The target was a PPC domain-containing protein from a Candidatus Diapherotrites archaeon. Its site lay mostly on beta strands and mixed charged side chains with exposed hydrophobic ones.

Target sequence: MEKQLVISFSDGEDVLAGIKEAVKQHDVDLARFRSADGCLKDFELISDDYKDLKGVPEEHFVDKVSGRVLKQKDENYSVDLHLTLLKKVASKTNPVSGELRKGLASGELTFILTLSSLKSMIH

The starting binder, a nanobody of 113 residues: DVQLVESGGGLVQPGGSLRLSCAASESIPSDHAMAWYRQGPGEQRELVAVIGILGSTDYADSVKGRFTISRDNAKNMVYLLMSNLRPEDTAVYYCNRLQGGPWGQGTQVTVSS

A model of the two together, with the target as the first chain:
């Protein structure tokens, strides 16, 4: 069974911490990122080109998202969030993609996830 | 705020095709992800398709491979091309930003033999 989860952020909220908390409240084994709309600021990204982007203050549009939130042992949750970002105030910049290490919402930011049950694995 | 008007719905036989359109009344929503939603009788509104600011797309599993979302920012338009329609696609279809906002009246799609 697949349900959608909408996670919305206001300006300045911690994205990874908020995603983890929102999924934890639903107590599911797996959530997958599907889409997002809005911007990030003050973020750190491990880019696909292995350039470590630290302390990037400039607002970037979030275009594509993928990855998942997995329930671990002892109520822990791991968040693997891969993003494609585009600098908001720039002519002709190339998008950057990578794994988000931290970042803040810039204005409204919304993620759509799908929640999955793994309990059908009985046999 | 921007008004969104859906059109292009209708009655169609299973296996048929329809192209839905979404017209924005004023400013171009080029800096927002846009989406199509649908709501069947007695159901909650569900996300069907998303198109990002760079043209990336995502689809609900139930329509992947059959539906195509597109956008024309110069014309303030978003489209949904629906192919190989099935009775379970019967719903009122709405467009909006992915984050939501004021909803239009939607456009009815009815797939019936």
């Amino acid at each position: 069974m697949e349900k959608q989860l909408v996670i919305s952020f206001s300006d300045g909220e911690d994205v990874l911490a908020g995603i983890k908390e929102a999924v934890k409240q639903h107590d599911v084994d797996l959530a997958r990122f599907r889409s997002a709309d809005g911007c990030l600021k003050d973020f750190e990204l491990i880019s696909d080109d292995y350039k470590d982007l630290k302390g990037v203050p400039e607002e970037h549009f979030v275009d594509k998202v993928s990855g998942r939130v997995l329930k671990q042992k002892d109520e822990n949750y791991s968040v693997d969030l891969h993003l494609t970002l585009l600098k908001k105030v720039a002519s002709k910049t190339n998008p950057v993609s990578g794994e988000l290490r931290k970042g803040l919402a810039s204005g409204e930011l919304t993620f759509i996830l799908t929640l999955s049950s793994l309990k059908s694995m009985i046999h | 705020d921007v008004q969104l008007v859906e059109s292009g719905g209708g009655l169609v036989q299973p296996g048929g095709s329809l192209r839905l359109s979404c017209a924005a009344s004023e400013s171009i929503p080029s800096d927002h992800a846009m989406a199509w939603y649908r709501q069947g009788p007695g159901e909650q509104r569900e996300l069907v398709a998303v198109i990002g600011i760079l043209g990336s797309t995502d689809y609900a599993d139930s329509v992947k491979g059959r539906f195509t979302i597109s956008r024309d920012n110069a014309k303030n338009m978003v489209y949904l091309l629906m192919s190989n329609l099935r009775p379970e696609d019967t719903a009122v279809y709405y467009c909006n930003r992915l984050q939501g906002g004021p909803w239009g009246q939607g456009t009815q799609v009815t797939v019936s033999s």

Numbering runs sequentially along each chain and follows no antibody scheme. All structures and binding outcomes here were computed, so experiments might show something different.

## Variant 1

Mutating binder Asp31 to Phe and Ala33 to Thr, both in CDR1, gave a stronger predicted binder, which became the incumbent. Phe31 lay against target Phe61, as Asp had, but offered an aromatic partner. Thr33 kept a backbone hydrogen bond to target Asp37 and added a bond to the backbone of target Ala36. Either mutation could have helped.

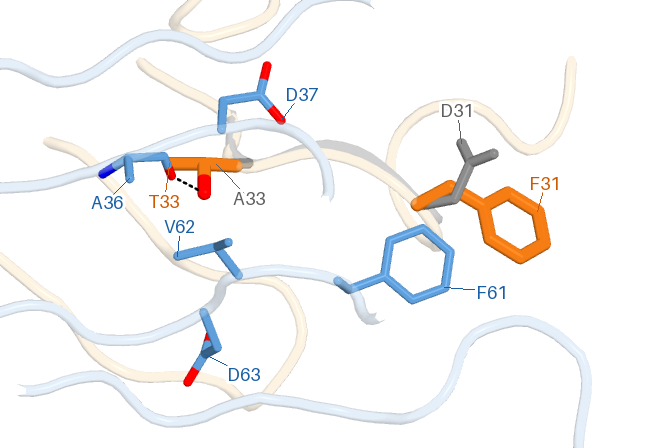
Ala33 to Thr and Asp31 to Phe, with old side chains gray, new ones orange, and target residues including Ala36, Asp37 and Phe61 blue. The close-ups each come from a single predicted structure, whose polar contacts are dashed; the text goes by what most predictions agree on, which may be fewer bonds.

## Variant 2

Carrying Thr33 to Ala and, in CDR2, Asp58 to Phe, the binder was predicted to attach far less firmly. It could not be placed reliably, so its new contacts were unknown. The mutations removed the hydroxyl that bonded to target Ala36 and the acid that formed a salt bridge with target Arg34.

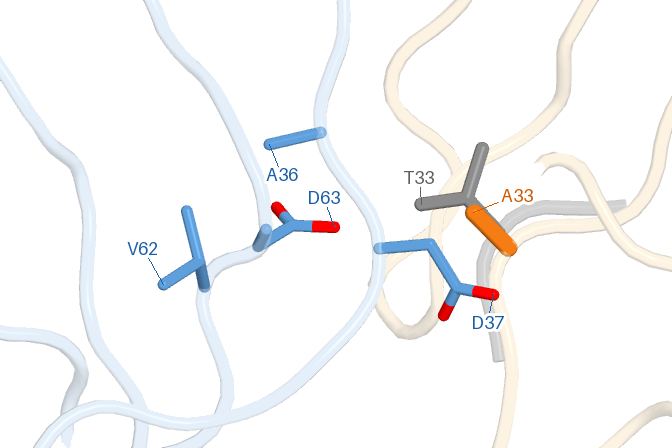
Thr33 to Ala beside target Ala36 and Asp37.

## Variant 3

With Ile53 to Leu, Gly55 to Glu and Ser56 to Arg in CDR2, the nanobody was expected to bind far less readily. No dependable complex emerged. Binder Ile53 had rested against target Phe61, Asp63 and Leu86, and Ser56 had hydrogen-bonded to that aspartate. Larger side chains may have crowded this turn.

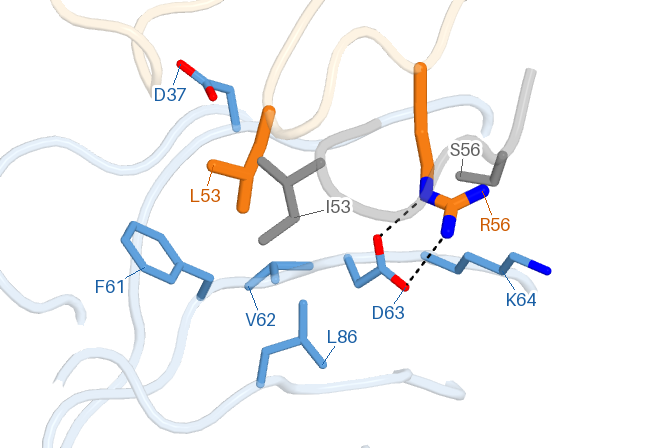
Ile53 to Leu and Ser56 to Arg near target Phe61, Asp63 and Lys64.

## Variant 4

Swapping binder Thr33 to Ser, Ile53 to Leu and Ser56 to Tyr produced a much weaker predicted binder, with an uncertain position. Leucine branches differently from isoleucine and perhaps fitted target Phe61 and Leu86 poorly, but it was never tested alone.

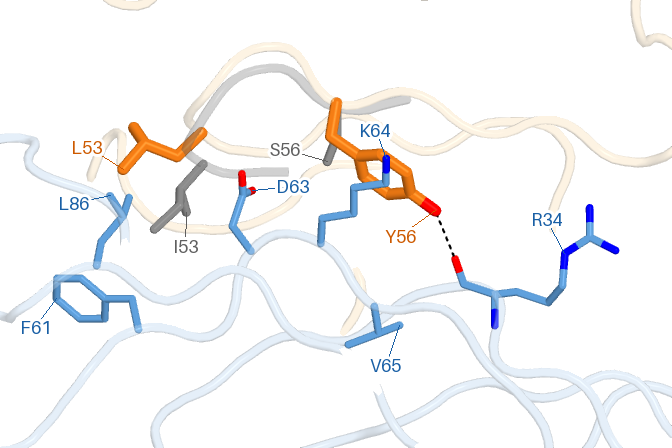
Ser56 to Tyr and Ile53 to Leu near target Phe61, Asp63 and Leu86.

## Variant 5

Bearing Ser56 to Glu, plus Arg97 to Tyr and Gln99 to Gly in CDR3, the binder attached less firmly in the model. Glu56 replaced a hydrogen bond to target Asp63 with a nearby like charge. Tyr97 gave up the salt bridge to target Glu108, and Gly99 only grazed target Thr110. Each could have contributed.

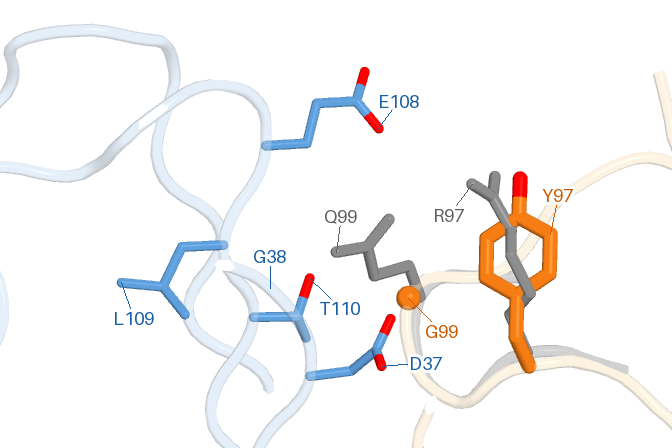
Gln99 to Gly and Arg97 to Tyr beside target Asp37, Glu108 and Thr110.

## Variant 6

After Leu54 to Ala and Asp58 to Glu in CDR2, the nanobody was predicted to bind far less readily. Its placement was unresolved. Alanine probably lacked the reach of Leu54, which had touched target Asp63 and Pro95, while the longer acid may have met target Arg34 poorly.

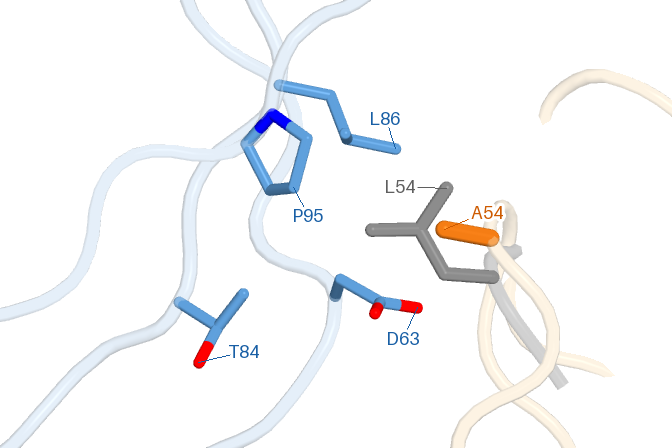
Leu54 to Ala near target Asp63, Leu86 and Pro95.

## Variant 7

Changing binder Thr33 to Tyr and Leu54 to Phe left a far weaker predicted binder. There was no trustworthy structure to inspect, but a ring may have been too large for the space Thr33 had occupied against target Ala36 and Asp37.

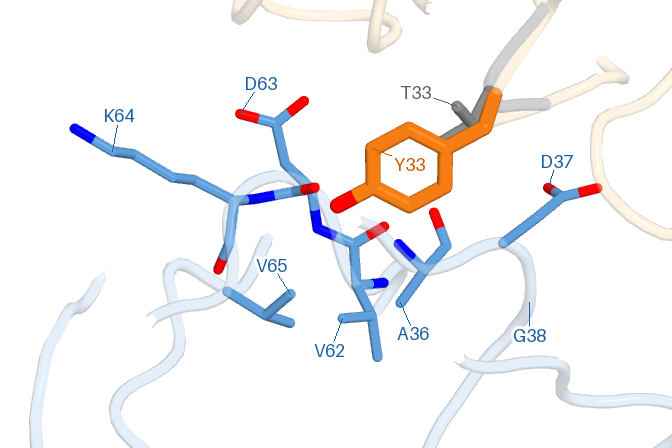
Thr33 to Tyr, laid onto the incumbent's pose, near target Ala36, Asp37 and Asp63.

## Variant 8

Carrying Gly52 to Ser and Leu54 to Arg in CDR2, the binder was predicted to attach more firmly, and it replaced variant 1 as the incumbent. Where glycine had hardly reached target Asp63, Ser52 hydrogen-bonded to it. Arg54 kept the backbone bond to that aspartate and the contact with target Pro95, and also reached target Leu86. Its long, positively charged side chain plausibly suited a hydrophobic patch beside an acid, although no salt bridge appeared and neither mutation was isolated.

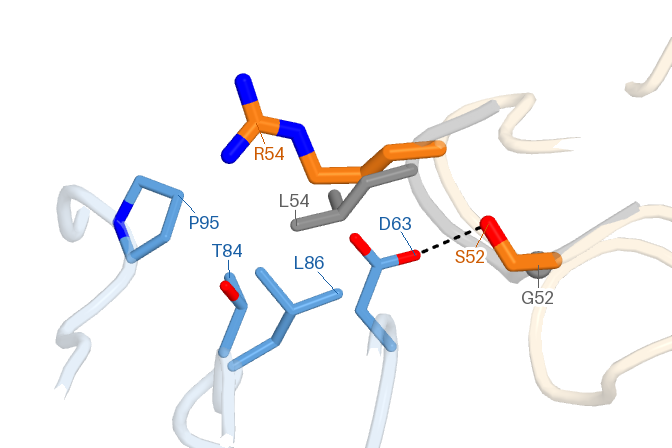
Leu54 to Arg and Gly52 to Ser beside target Asp63, Leu86 and Pro95.

## Variant 9

With Phe31 to Glu, Thr33 to Val and, in CDR3, Leu98 to Val, the nanobody was expected to bind more readily and became the incumbent. Glu31 still lay against target Phe61. Val33 traded threonine's side-chain hydrogen bond for broader packing across target Ala36, Asp37 and Asp63. Val98 kept leucine's contacts with target Ser35, Ala36, Asp37 and Ile112.

The binder's framework also joined in: Tyr37 and Leu47 met target Ile112, and the Leu47 backbone bonded to target Gln4, though binder Gln99 lost a bond to target Asp37. The shorter Val98 may have let the framework settle closer.

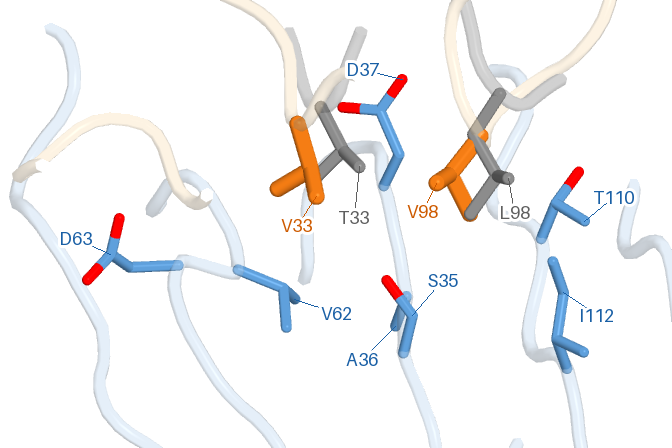
Leu98 to Val and Thr33 to Val near target Ala36, Asp37 and Ile112.

## Variant 10

Swapping binder Glu31 to Phe and Asp58 to Phe gave a far weaker predicted binder that could not be positioned with confidence. Phe31 had been tolerated earlier, so suspicion fell more on removing the charge that paired with target Arg34.

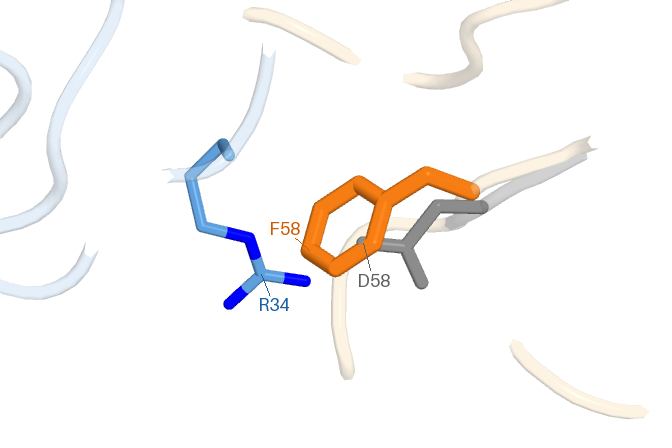
Asp58 to Phe, laid onto the incumbent's pose, beside target Arg34.

## Variant 11

Bearing Glu31 to Phe and Val98 to Leu, the binder was predicted to attach far less firmly. No reliable contacts were available to explain this. The sequence differed from variant 8 only in having Val33, which suggested that valine's value there depended on the residues at binder positions 31 or 98.

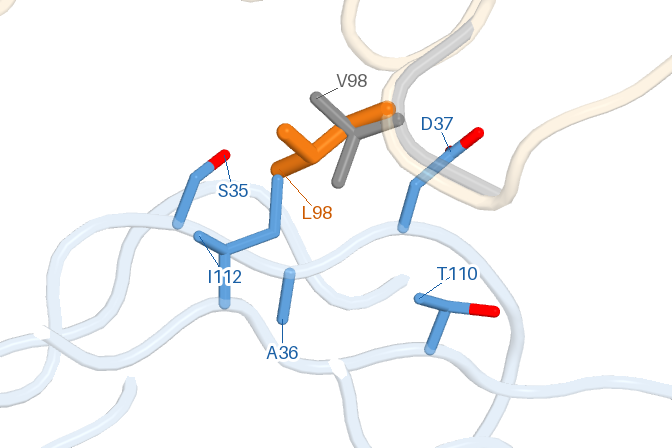
Val98 to Leu, laid onto the incumbent's pose, near target Ser35, Asp37 and Ile112.

## Variant 12

After Asp58 to Asn and Tyr59 to Asn in CDR2, the nanobody was expected to bind far less readily. Its orientation was uncertain. Both original residues had held target Arg34, Asp58 by charge and Tyr59 through its backbone. Asparagine resembles aspartate but is neutral, so losing the salt bridge was a plausible cause.

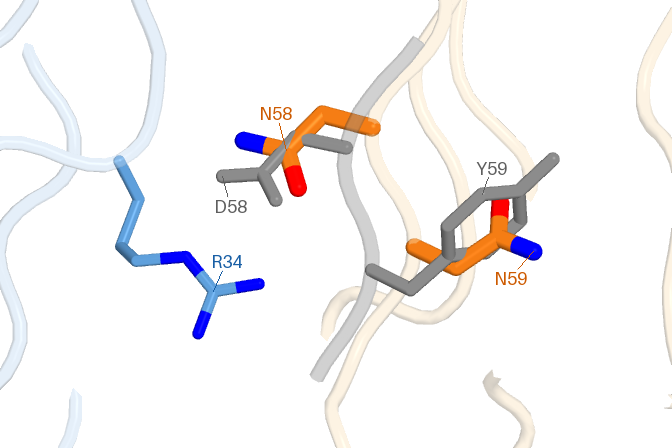
Asp58 to Asn and Tyr59 to Asn beside target Arg34.

## Variant 13

Mutating binder Val33 to Ala and Asp58 to Phe yielded a much weaker predicted binder, without a dependable complex. The pair probably weakened two parts of the interface, the packing around target Ala36 and the charge pairing at target Arg34.

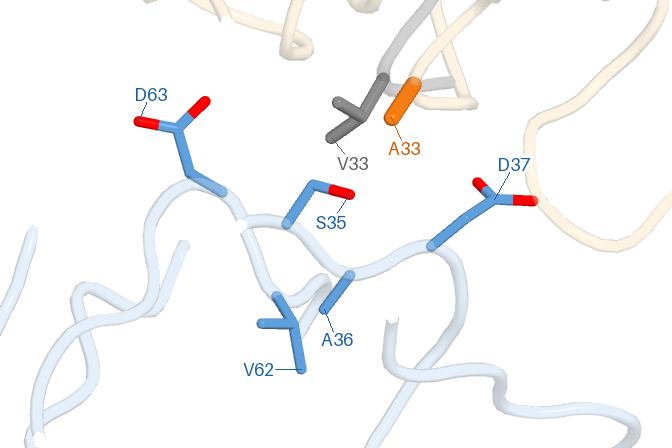
Val33 to Ala near target Ala36, Asp37 and Asp63.

## Variant 14

Carrying Val33 to Ala, Asp58 to Phe and Val98 to Leu, the binder attached far less firmly in the model, and its pose shifted. Ala33 no longer packed against target Ala36 or Asp63, and Phe58 leaned on target Arg34 without a salt bridge. Leu98 kept valine's partners, but binder Tyr37 left target Ile112 and binder Tyr59 lost its bond to target Arg34.

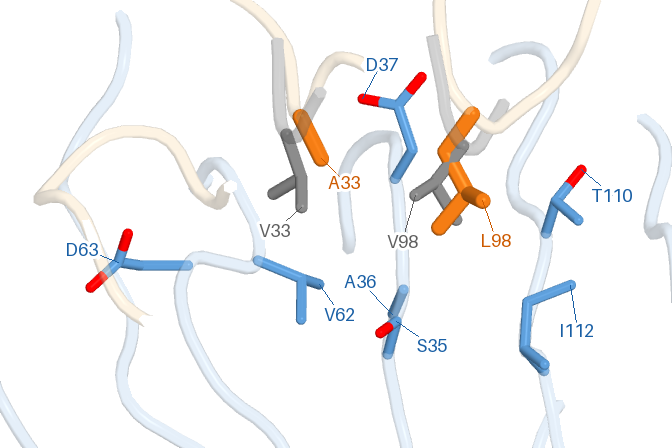
Val98 to Leu and Val33 to Ala near target Ala36, Asp63 and Ile112.

## Variant 15

With Val33 to Ala and Val98 to Leu, the nanobody was predicted to bind far less readily. It had no reliable placement even with binder Asp58 intact. At least one valine therefore seemed important, perhaps for a close fit against the target strand around Ala36.

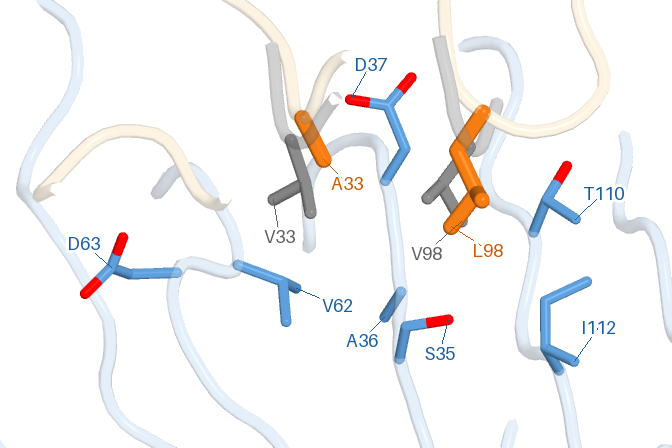
Val98 to Leu and Val33 to Ala beside target Ser35, Ala36 and Asp37.

## Variant 16

Changing binder Glu31 to Gly and Arg54 to Asn made a far weaker predicted binder. Gly31 only brushed target Phe61. Asn54 kept the backbone bond to target Asp63 but fell short of target Pro95. Reduced packing at either position could explain the drop, despite a new contact between binder Ile53 and target Asp63.

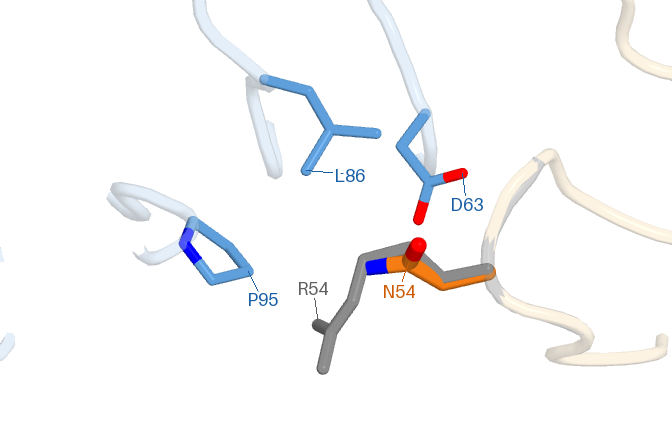
Arg54 to Asn beside target Asp63, Leu86 and Pro95.

## The resulting design

Variant 9 was the best overall, with far better predicted binding than the start. Its net mutations were Asp31 to Glu, Ala33 to Val, Gly52 to Ser, Leu54 to Arg and Leu98 to Val.

Its sequence: DVQLVESGGGLVQPGGSLRLSCAASESIPSEHVMAWYRQGPGEQRELVAVISIRGSTDYADSVKGRFTISRDNAKNMVYLLMSNLRPEDTAVYYCNRVQGGPWGQGTQVTVSS

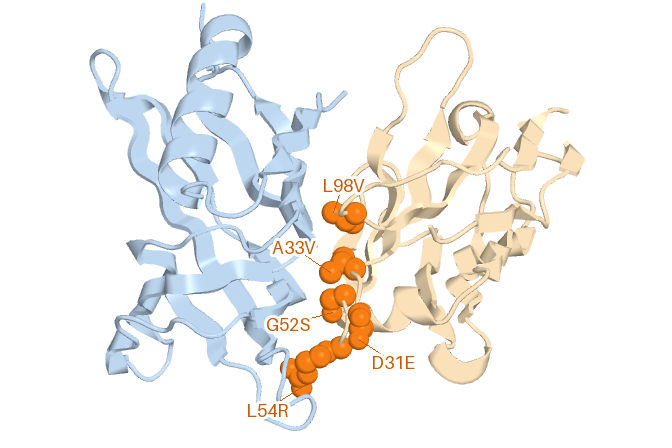
The final complex, with the target pale blue, the binder pale orange and side chains that differ from the start as orange spheres.

The predictions favored compact valines at binder positions 33 and 98, against target Ala36 and Asp37, with framework Tyr37 and Leu47 covering target Ile112. Around target Asp63 they favored a small hydrogen-bond donor at binder position 52, isoleucine at 53, and a long side chain such as arginine at 54, reaching target Leu86 and Pro95. Binder position 31 appeared to need enough side chain to meet target Phe61, and position 58 an aspartate to pair with target Arg34.

They disfavored variants that replaced binder Asp58, shortened residue 54, put a ring at 33, placed bulk or negative charge at 56, or undid the valines. Since mutations always came in groups, these preferences are best supported as a combination.